The target is bS20, a protein of the small ribosomal subunit, from a Bdellovibrionales bacterium. The site is a helical surface where lysines and arginines surround a few hydrophobic side chains and a glutamate. The binder is a 117-residue nanobody.

Target sequence: MATHKSAEKADRQSKVRAIRNQSLRAEAKTAVKRVRAQIAAGVKGEALEGLLKNAQSTLRRAASKGVLKPETVSRYVSRLSSAAHRASK

Starting nanobody: QVQLQESGGGLVEAGGSLRLSCLGSGLTLSTYAMGWFRQAPGKEREFVASISRIGGYTNYADSVKGRFTISRDNAKNTVYLQMSSLKPEDTAVYYCAGVNGNNDSVWGQGTQVTVSS

Each chain is numbered sequentially, without an antibody numbering scheme. At the start, the nanobody's framework residues F37, R45, F47 and W107 cover the target's R12, K15, V16 and I19. Of its binding loops, CDR2 lies along the target from I19 to T30, while CDR3 meets V16, I19, R20 and K65.

All structures and mutational effects here come from computer predictions, not measurements. Each variant is built on the current lead, the best design so far, and compared with it. Mutations are always in the nanobody.

## Variant 1: positions 52, 53, 101 and 105

Problem: In which direction do S52->D, R53->L, G101->Y and S105->A push predicted binding?

Solution: Downward. In CDR2, L53 loses arginine's salt bridge to the target's E27, and D52 loosens the packing on S23. In CDR3, Y101 gains contacts with the target's L24 and E27 but drops a backbone hydrogen bond to K65, while A105 only grazes V16. The losses apparently outweigh the gains, so the starting design stays.

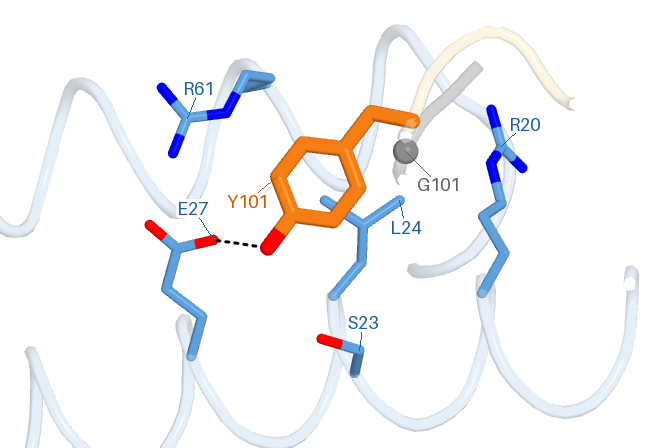
G101->Y near the target's R20, L24 and E27, with the old side chain gray, the new one orange and target residues blue. In every panel, a dashed line is a polar contact in that particular model; the text follows the consensus of the predictions, so the two can differ.

## Variant 2: positions 57, 99, 103 and 105

Problem: What is the predicted binding consequence of Y57->N, V99->I, N103->D and S105->G?

Solution: Improvement. In CDR3, N103 only brushed the target, whereas D103 forms salt bridges with its R17, R20 and K65. I99 keeps the target's V16 and R20 and trades I19 for R17. N57 still rests on the target's A26, and G105 eases off V16. An acid among basic residues is the likeliest benefit, though it is not tested alone. All four mutations enter the current lead.

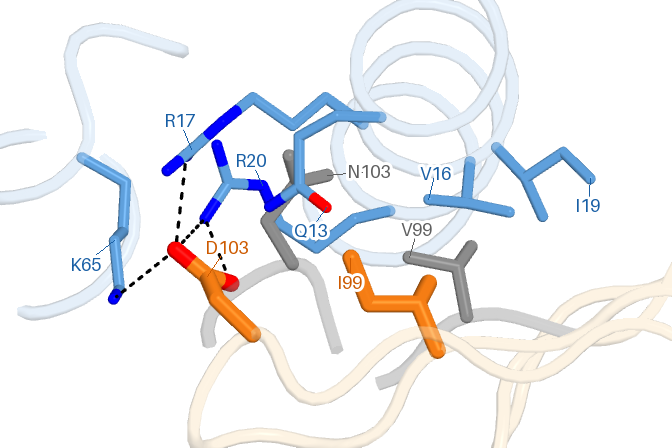
V99->I and N103->D with the target's V16, R17, R20 and K65.

## Variant 3: position 55

Problem: How does G55->F affect the computed thermodynamic favourability of binding?

Solution: It goes up. This CDR2 glycine had no lasting contact. Phenylalanine lies across the target's E27, T30, A31 and R34, and its backbone hydrogen-bonds to E27. The nanobody's S52 and R53 backbone also gain hydrogen bonds to E27, while bonds to the target's Q22 and S23 disappear. The ring seems to cover unused helix surface and settle the loop around the glutamate. F55 is carried forward.

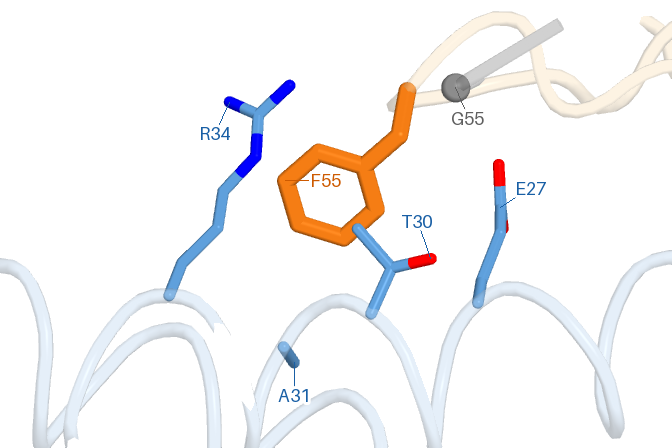
G55->F with the target's E27, T30, A31 and R34.

## Variant 4: positions 31, 55 and 101

Problem: Is the variant with T31->D, F55->Y and G101->E predicted to retain, exceed or fall short of the current lead's binding?

Solution: It exceeds it. E101 exchanges glycine's backbone hydrogen bond to the target's K65 for a salt bridge with R61. Y55 keeps the phenylalanine's contacts, and CDR1 position 31 has no steady contact before or after. Another acid paired with a target base is a plausible explanation, but the credit cannot be divided. All three join the current lead.

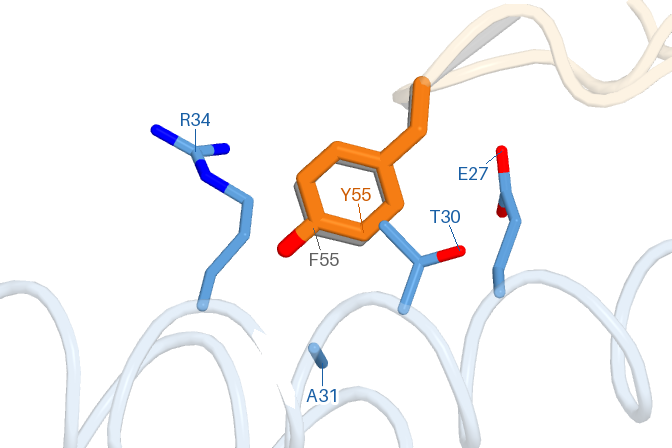
F55->Y with the target's E27, T30, A31 and R34.

## Variant 5: position 52

Problem: Where does S52->H stand relative to the current lead in predicted binding?

Solution: Far behind. Serine packed on the target's S23 and E27 and hydrogen-bonded to E27. Histidine instead lies against Q22, S23 and A26. The backbones of the nanobody's R53 and Y55 let go of E27 too, and N57 loses its hydrogen bond to the target's T30. New bonds to Q22 do not compensate. The larger side chain probably displaces the loop, and S52 stays.

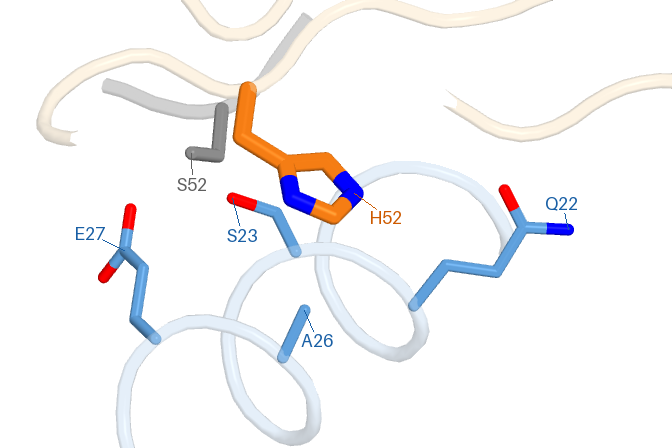
S52->H with the target's Q22, S23, A26 and E27.

## Variant 6: positions 52, 55 and 99

Problem: Which way do S52->H, Y55->E and I99->G move predicted binding?

Solution: Sharply downward. H52 again loses the target's E27. E55 holds none of the ring's contacts, perhaps partly because it brings an acid toward E27. G99 has no side chain to cover the target's V16, R17 and R20. Histidine is already costly alone, so the share of the other two is uncertain. None is kept.

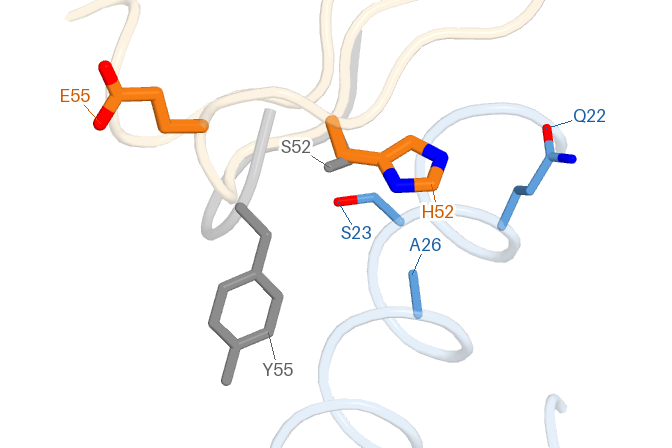
Y55->E and S52->H near the target's Q22, S23 and A26, with the old binder laid onto the new pose.

## Variant 7: positions 33, 53 and 57

Problem: What verdict describes the modelled effect of A33->T, R53->E and N57->K on binding?

Solution: Decline. R53 sat near the target's like-charged R61, so an acid might seem helpful, but E53 forms no salt bridge and loses the backbone hydrogen bond to E27. K57 touches the target's A26 and T30 without asparagine's hydrogen bond. In CDR1, T33 adds packing on the target's I19 and R20, apparently too little to compensate. The current lead stays.

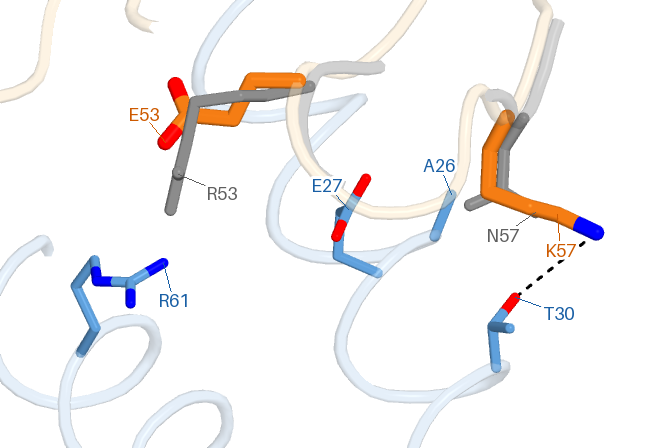
N57->K and R53->E with the target's A26, E27, T30 and R61.

## Variant 8: positions 51, 57 and 99

Problem: What happens to the predicted favourability of binding with I51->V, N57->K and I99->L?

Solution: It goes down. V51 skims the target's S23 as isoleucine did, and L99 keeps V16, R17 and R20. The visible loss is again the hydrogen bond from position 57 to the target's T30, although leucine's different shape could also matter. These mutations are dropped.

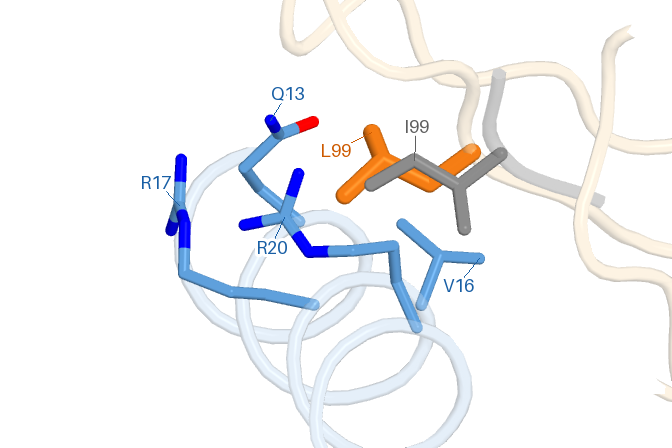
I99->L with the target's V16, R17 and R20.

## Variant 9: position 50

Problem: Does S50->D retain, exceed or fall short of the current lead's predicted binding?

Solution: It roughly retains it. At the start of CDR2, aspartate packs on the target's I19 just as serine did, and finds no salt bridge. Elsewhere the nanobody's R53 gains a backbone hydrogen bond to the target's S23, and I99 loses R17. Negative charge without a partner seems to add little, so S50 remains.

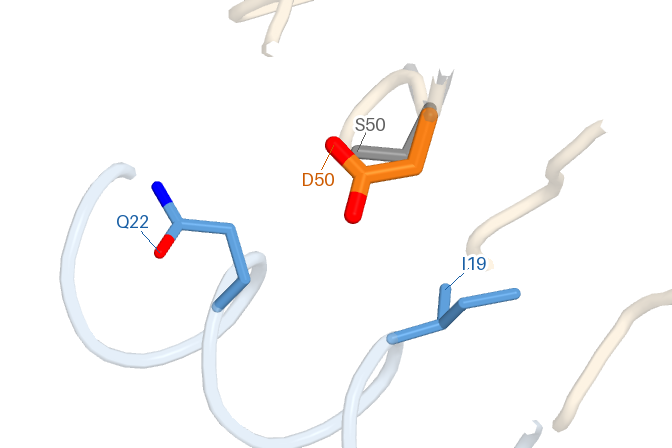
S50->D with the target's I19 and Q22.

## Variant 10: positions 54, 55 and 59

Problem: Where do I54->V, Y55->S and N59->L leave predicted binding relative to the current lead?

Solution: Far behind. V54 and L59 preserve their contacts with the target's E27 and Q22, respectively. S55, however, reaches only T30, giving up E27, A31 and R34. The nanobody's S52 and R53 also lose their hydrogen bonds to E27. This resembles variant 3 in reverse, making the missing ring the main suspect. Nothing is carried forward.

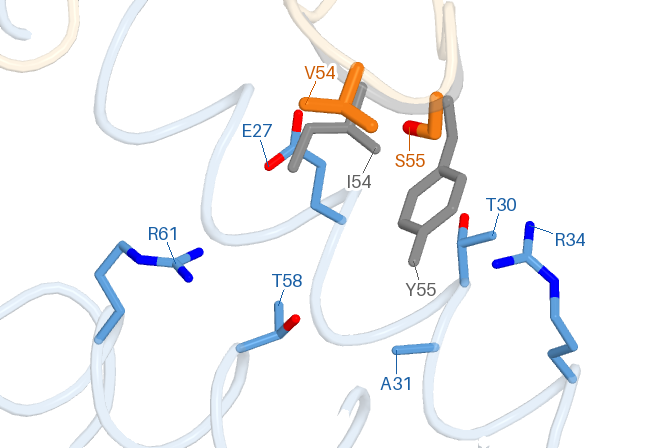
Y55->S and I54->V with the target's E27, T30, A31 and R34.

## Variant 11: positions 29, 33, 55 and 57

Problem: In which direction do L29->I, A33->P, Y55->F and N57->P push predicted binding?

Solution: Steeply downward. Position 29 stays off the interface, and P33 gains packing on the target's I19, R20 and S23. But P57 loses the hydrogen bond to T30, F55 only grazes T30 and R34, and the nanobody's S52 loses its bond to E27. Phenylalanine worked in variant 3, so the prolines, which constrain the backbone, may be pulling the ring out of place. The current lead holds.

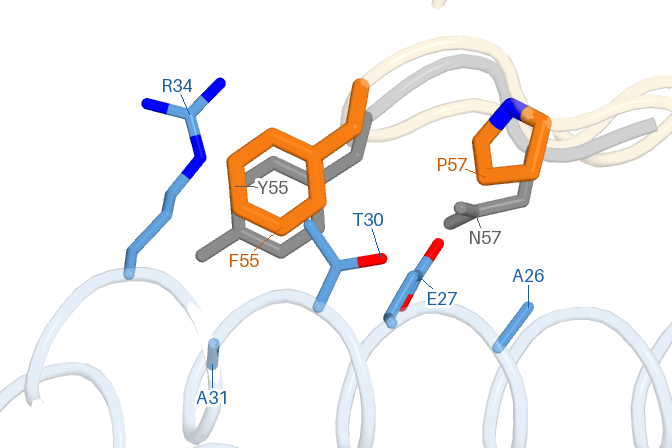
Y55->F and N57->P with the target's A26, E27, T30 and R34.

## Variant 12: positions 98, 99 and 101

Problem: What are G98->L, I99->F and E101->I expected to do to binding?

Solution: Decline, and a large one. L98 remains marginal, and F99 covers the same target residues as isoleucine. I101 cannot pair with the target's R61 and loses steady contact, while the nanobody's D103 loses its bridge to K65. A more hydrophobic CDR3 seems a poor exchange for those charge pairs, and the variant is set aside.

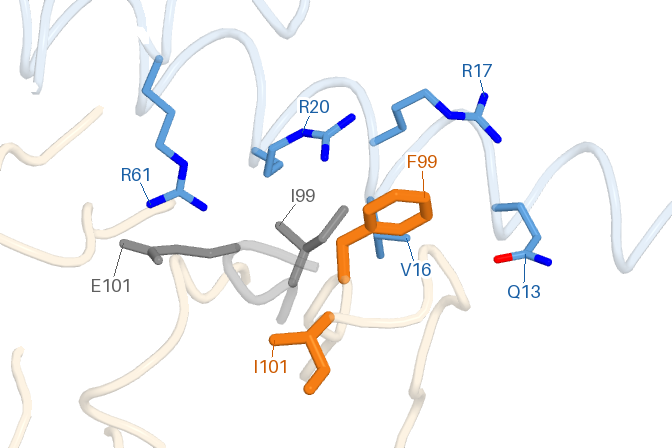
I99->F and E101->I with the target's V16, R17, R20 and R61.

## Variant 13: positions 53, 54, 59 and 103

Problem: How do R53->Y, I54->P, N59->S and D103->N affect the modelled favourability of binding?

Solution: It goes down. Neutral N103 still hydrogen-bonds to the target's R20, but the salt bridges to R20 and K65 are gone. Y53 and P54 both lose backbone hydrogen bonds to the target's E27; proline has no amide hydrogen to donate. S59 gains a bond to Q22. Either loop could account for the decline, and none of the mutations is kept.

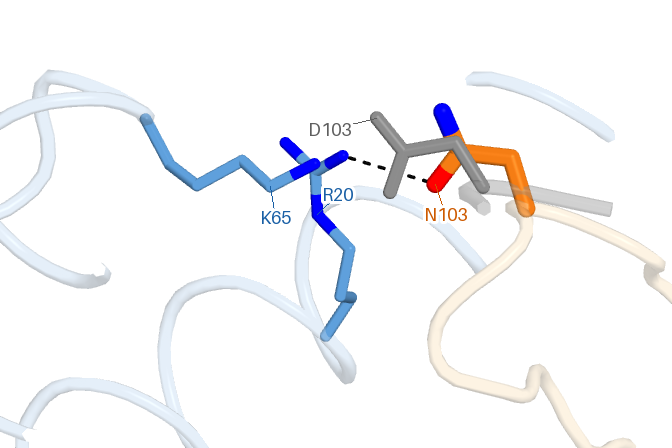
D103->N with the target's R20 and K65.

## Variant 14: positions 34, 51, 54 and 98

Problem: With M34->F, I51->R, I54->W and G98->R, is the nanobody predicted to retain, exceed or fall short of the current lead's binding?

Solution: It falls far short. W54 keeps the target's E27 and adds R61, while F34 remains peripheral. Neither new arginine finds a steady partner, and the nanobody's D103 loses the target's K65. These contacts hardly explain so large a drop. Positive charge facing a basic target, or bulk disturbing the nanobody's core, may contribute. The current lead stays.

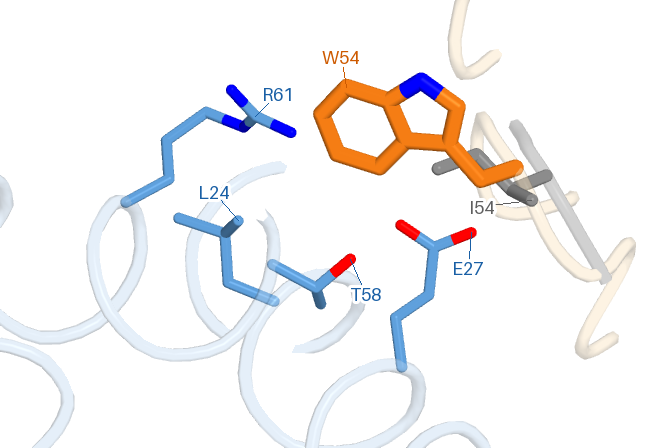
I54->W with the target's L24, E27, T58 and R61.

## Variant 15: positions 50, 55 and 105

Problem: How does the variant with S50->N, Y55->T and G105->V compare with the current lead in predicted binding?

Solution: It is far behind. N50 adds a hydrogen bond to the target's Q22, and V105 packs on V16. But T55 reaches only E27 and T30, leaving A31 and R34 uncovered. Hydrogen bonds to E27 from S52 and the backbones at 53 and 55 vanish, although R53 regains its salt bridge. Again a small residue seems unable to replace the ring, and the variant is dropped.

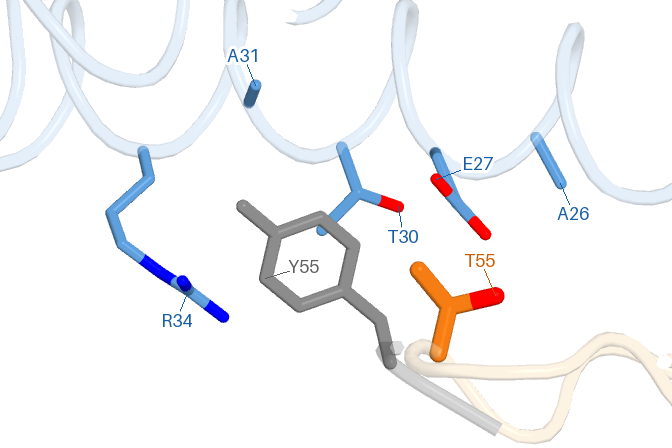
Y55->T with the target's E27, T30, A31 and R34.

## Variant 16: positions 51, 54 and 97

Problem: Which way do I51->P, I54->L and A97->L send predicted binding?

Solution: Far downward. I51 and A97 had only glancing contacts, while I54 packed on and hydrogen-bonded to the target's E27. The variant cannot be placed reliably on the target, so there are no new contacts to interpret. Proline at 51 or extra bulk at 97 might disturb the base of a loop. All three are discarded.

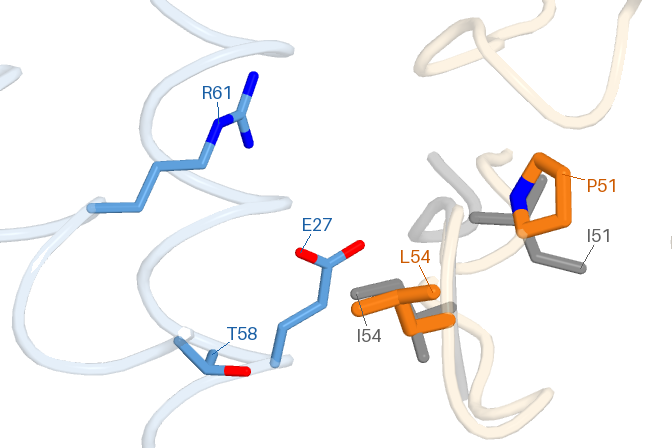
I54->L and I51->P with the target's E27, T58 and R61.

## Variant 17: positions 35, 52, 53 and 59

Problem: Which word sums up the predicted binding effect of G35->S, S52->V, R53->K and N59->S?

Solution: Decline, by a wide margin. V52 packs on the target's S23 and E27 but has no hydroxyl to bond with E27, and Y55 loses its backbone bond there too. K53 keeps its own, S35 gains the target's I19, and S59 hydrogen-bonds to Q22. Together with variant 5, this suggests that serine's hydroxyl matters as well as its size. The current lead is unchanged.

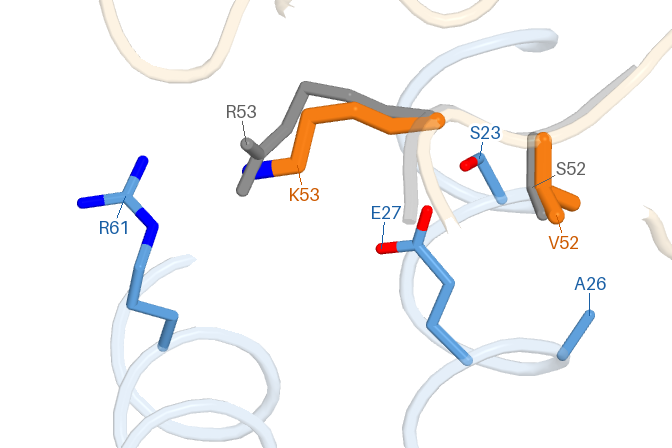
S52->V and R53->K with the target's S23, A26, E27 and R61.

## Variant 18: positions 57, 59 and 99

Problem: How does the computed favourability of binding respond to N57->L, N59->A and I99->L?

Solution: It goes down. L57 packs on the target's A26 and E27 but cannot make the side-chain hydrogen bond to T30. A59 nearly loses Q22, while L99 preserves isoleucine's contacts. Removing CDR2's polar side chains is a plausible cause, though I99->L also featured in variant 8's decline. None is adopted.

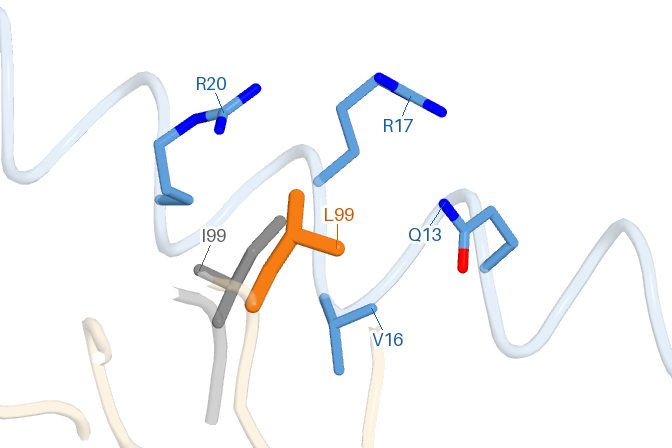
I99->L with the target's Q13, V16, R17 and R20.

## What this target wants

The best design is variant 4, with a confidently modelled interface and far better predicted binding than the start. It carries T31->D, G55->Y, Y57->N, V99->I, G101->E, N103->D and S105->G.

Final nanobody: QVQLQESGGGLVEAGGSLRLSCLGSGLTLSDYAMGWFRQAPGKEREFVASISRIYGNTNYADSVKGRFTISRDNAKNTVYLQMSSLKPEDTAVYYCAGINENDDGVWGQGTQVTVSS

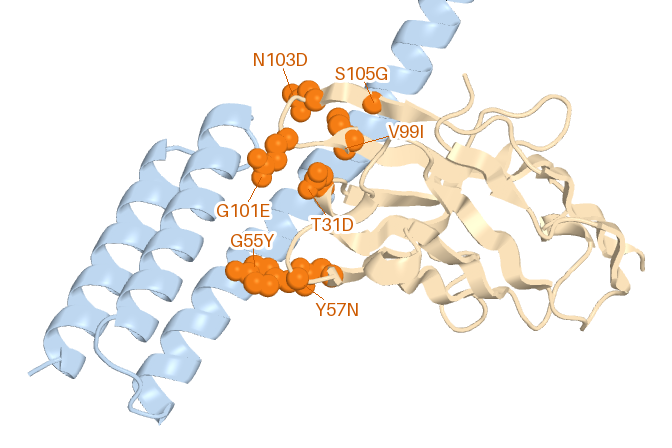
The final complex, with the target pale blue, the nanobody pale orange and side chains that differ from the start as orange spheres.

In CDR2, the predictions favor an aromatic ring at 55, lying over the target's E27, T30, A31 and R34, and a small hydroxyl-bearing residue at 52. These two positions have the clearest support, from single mutations. S52 and the backbone of positions 53 to 55 hydrogen-bond to the target's E27, and N57 adds a bond to T30.

In CDR3, they favor acids with basic partners: E101 for the target's R61, and D103 for R20 and K65. Hydrophobic I99 covers the target's V16, R17 and R20. These preferences are less certain because they come from combined mutations. Framework residues F37, R45 and W107, never varied here, cover the target's R12, K15, V16 and I19.

The predictions argue against replacing S52, removing the ring at 55 or neutralizing the CDR3 acids. Variants with prolines in CDR2 or unpartnered arginines also fare poorly. Extra contacts elsewhere do not appear to make up for a loosened hold on the target's E27.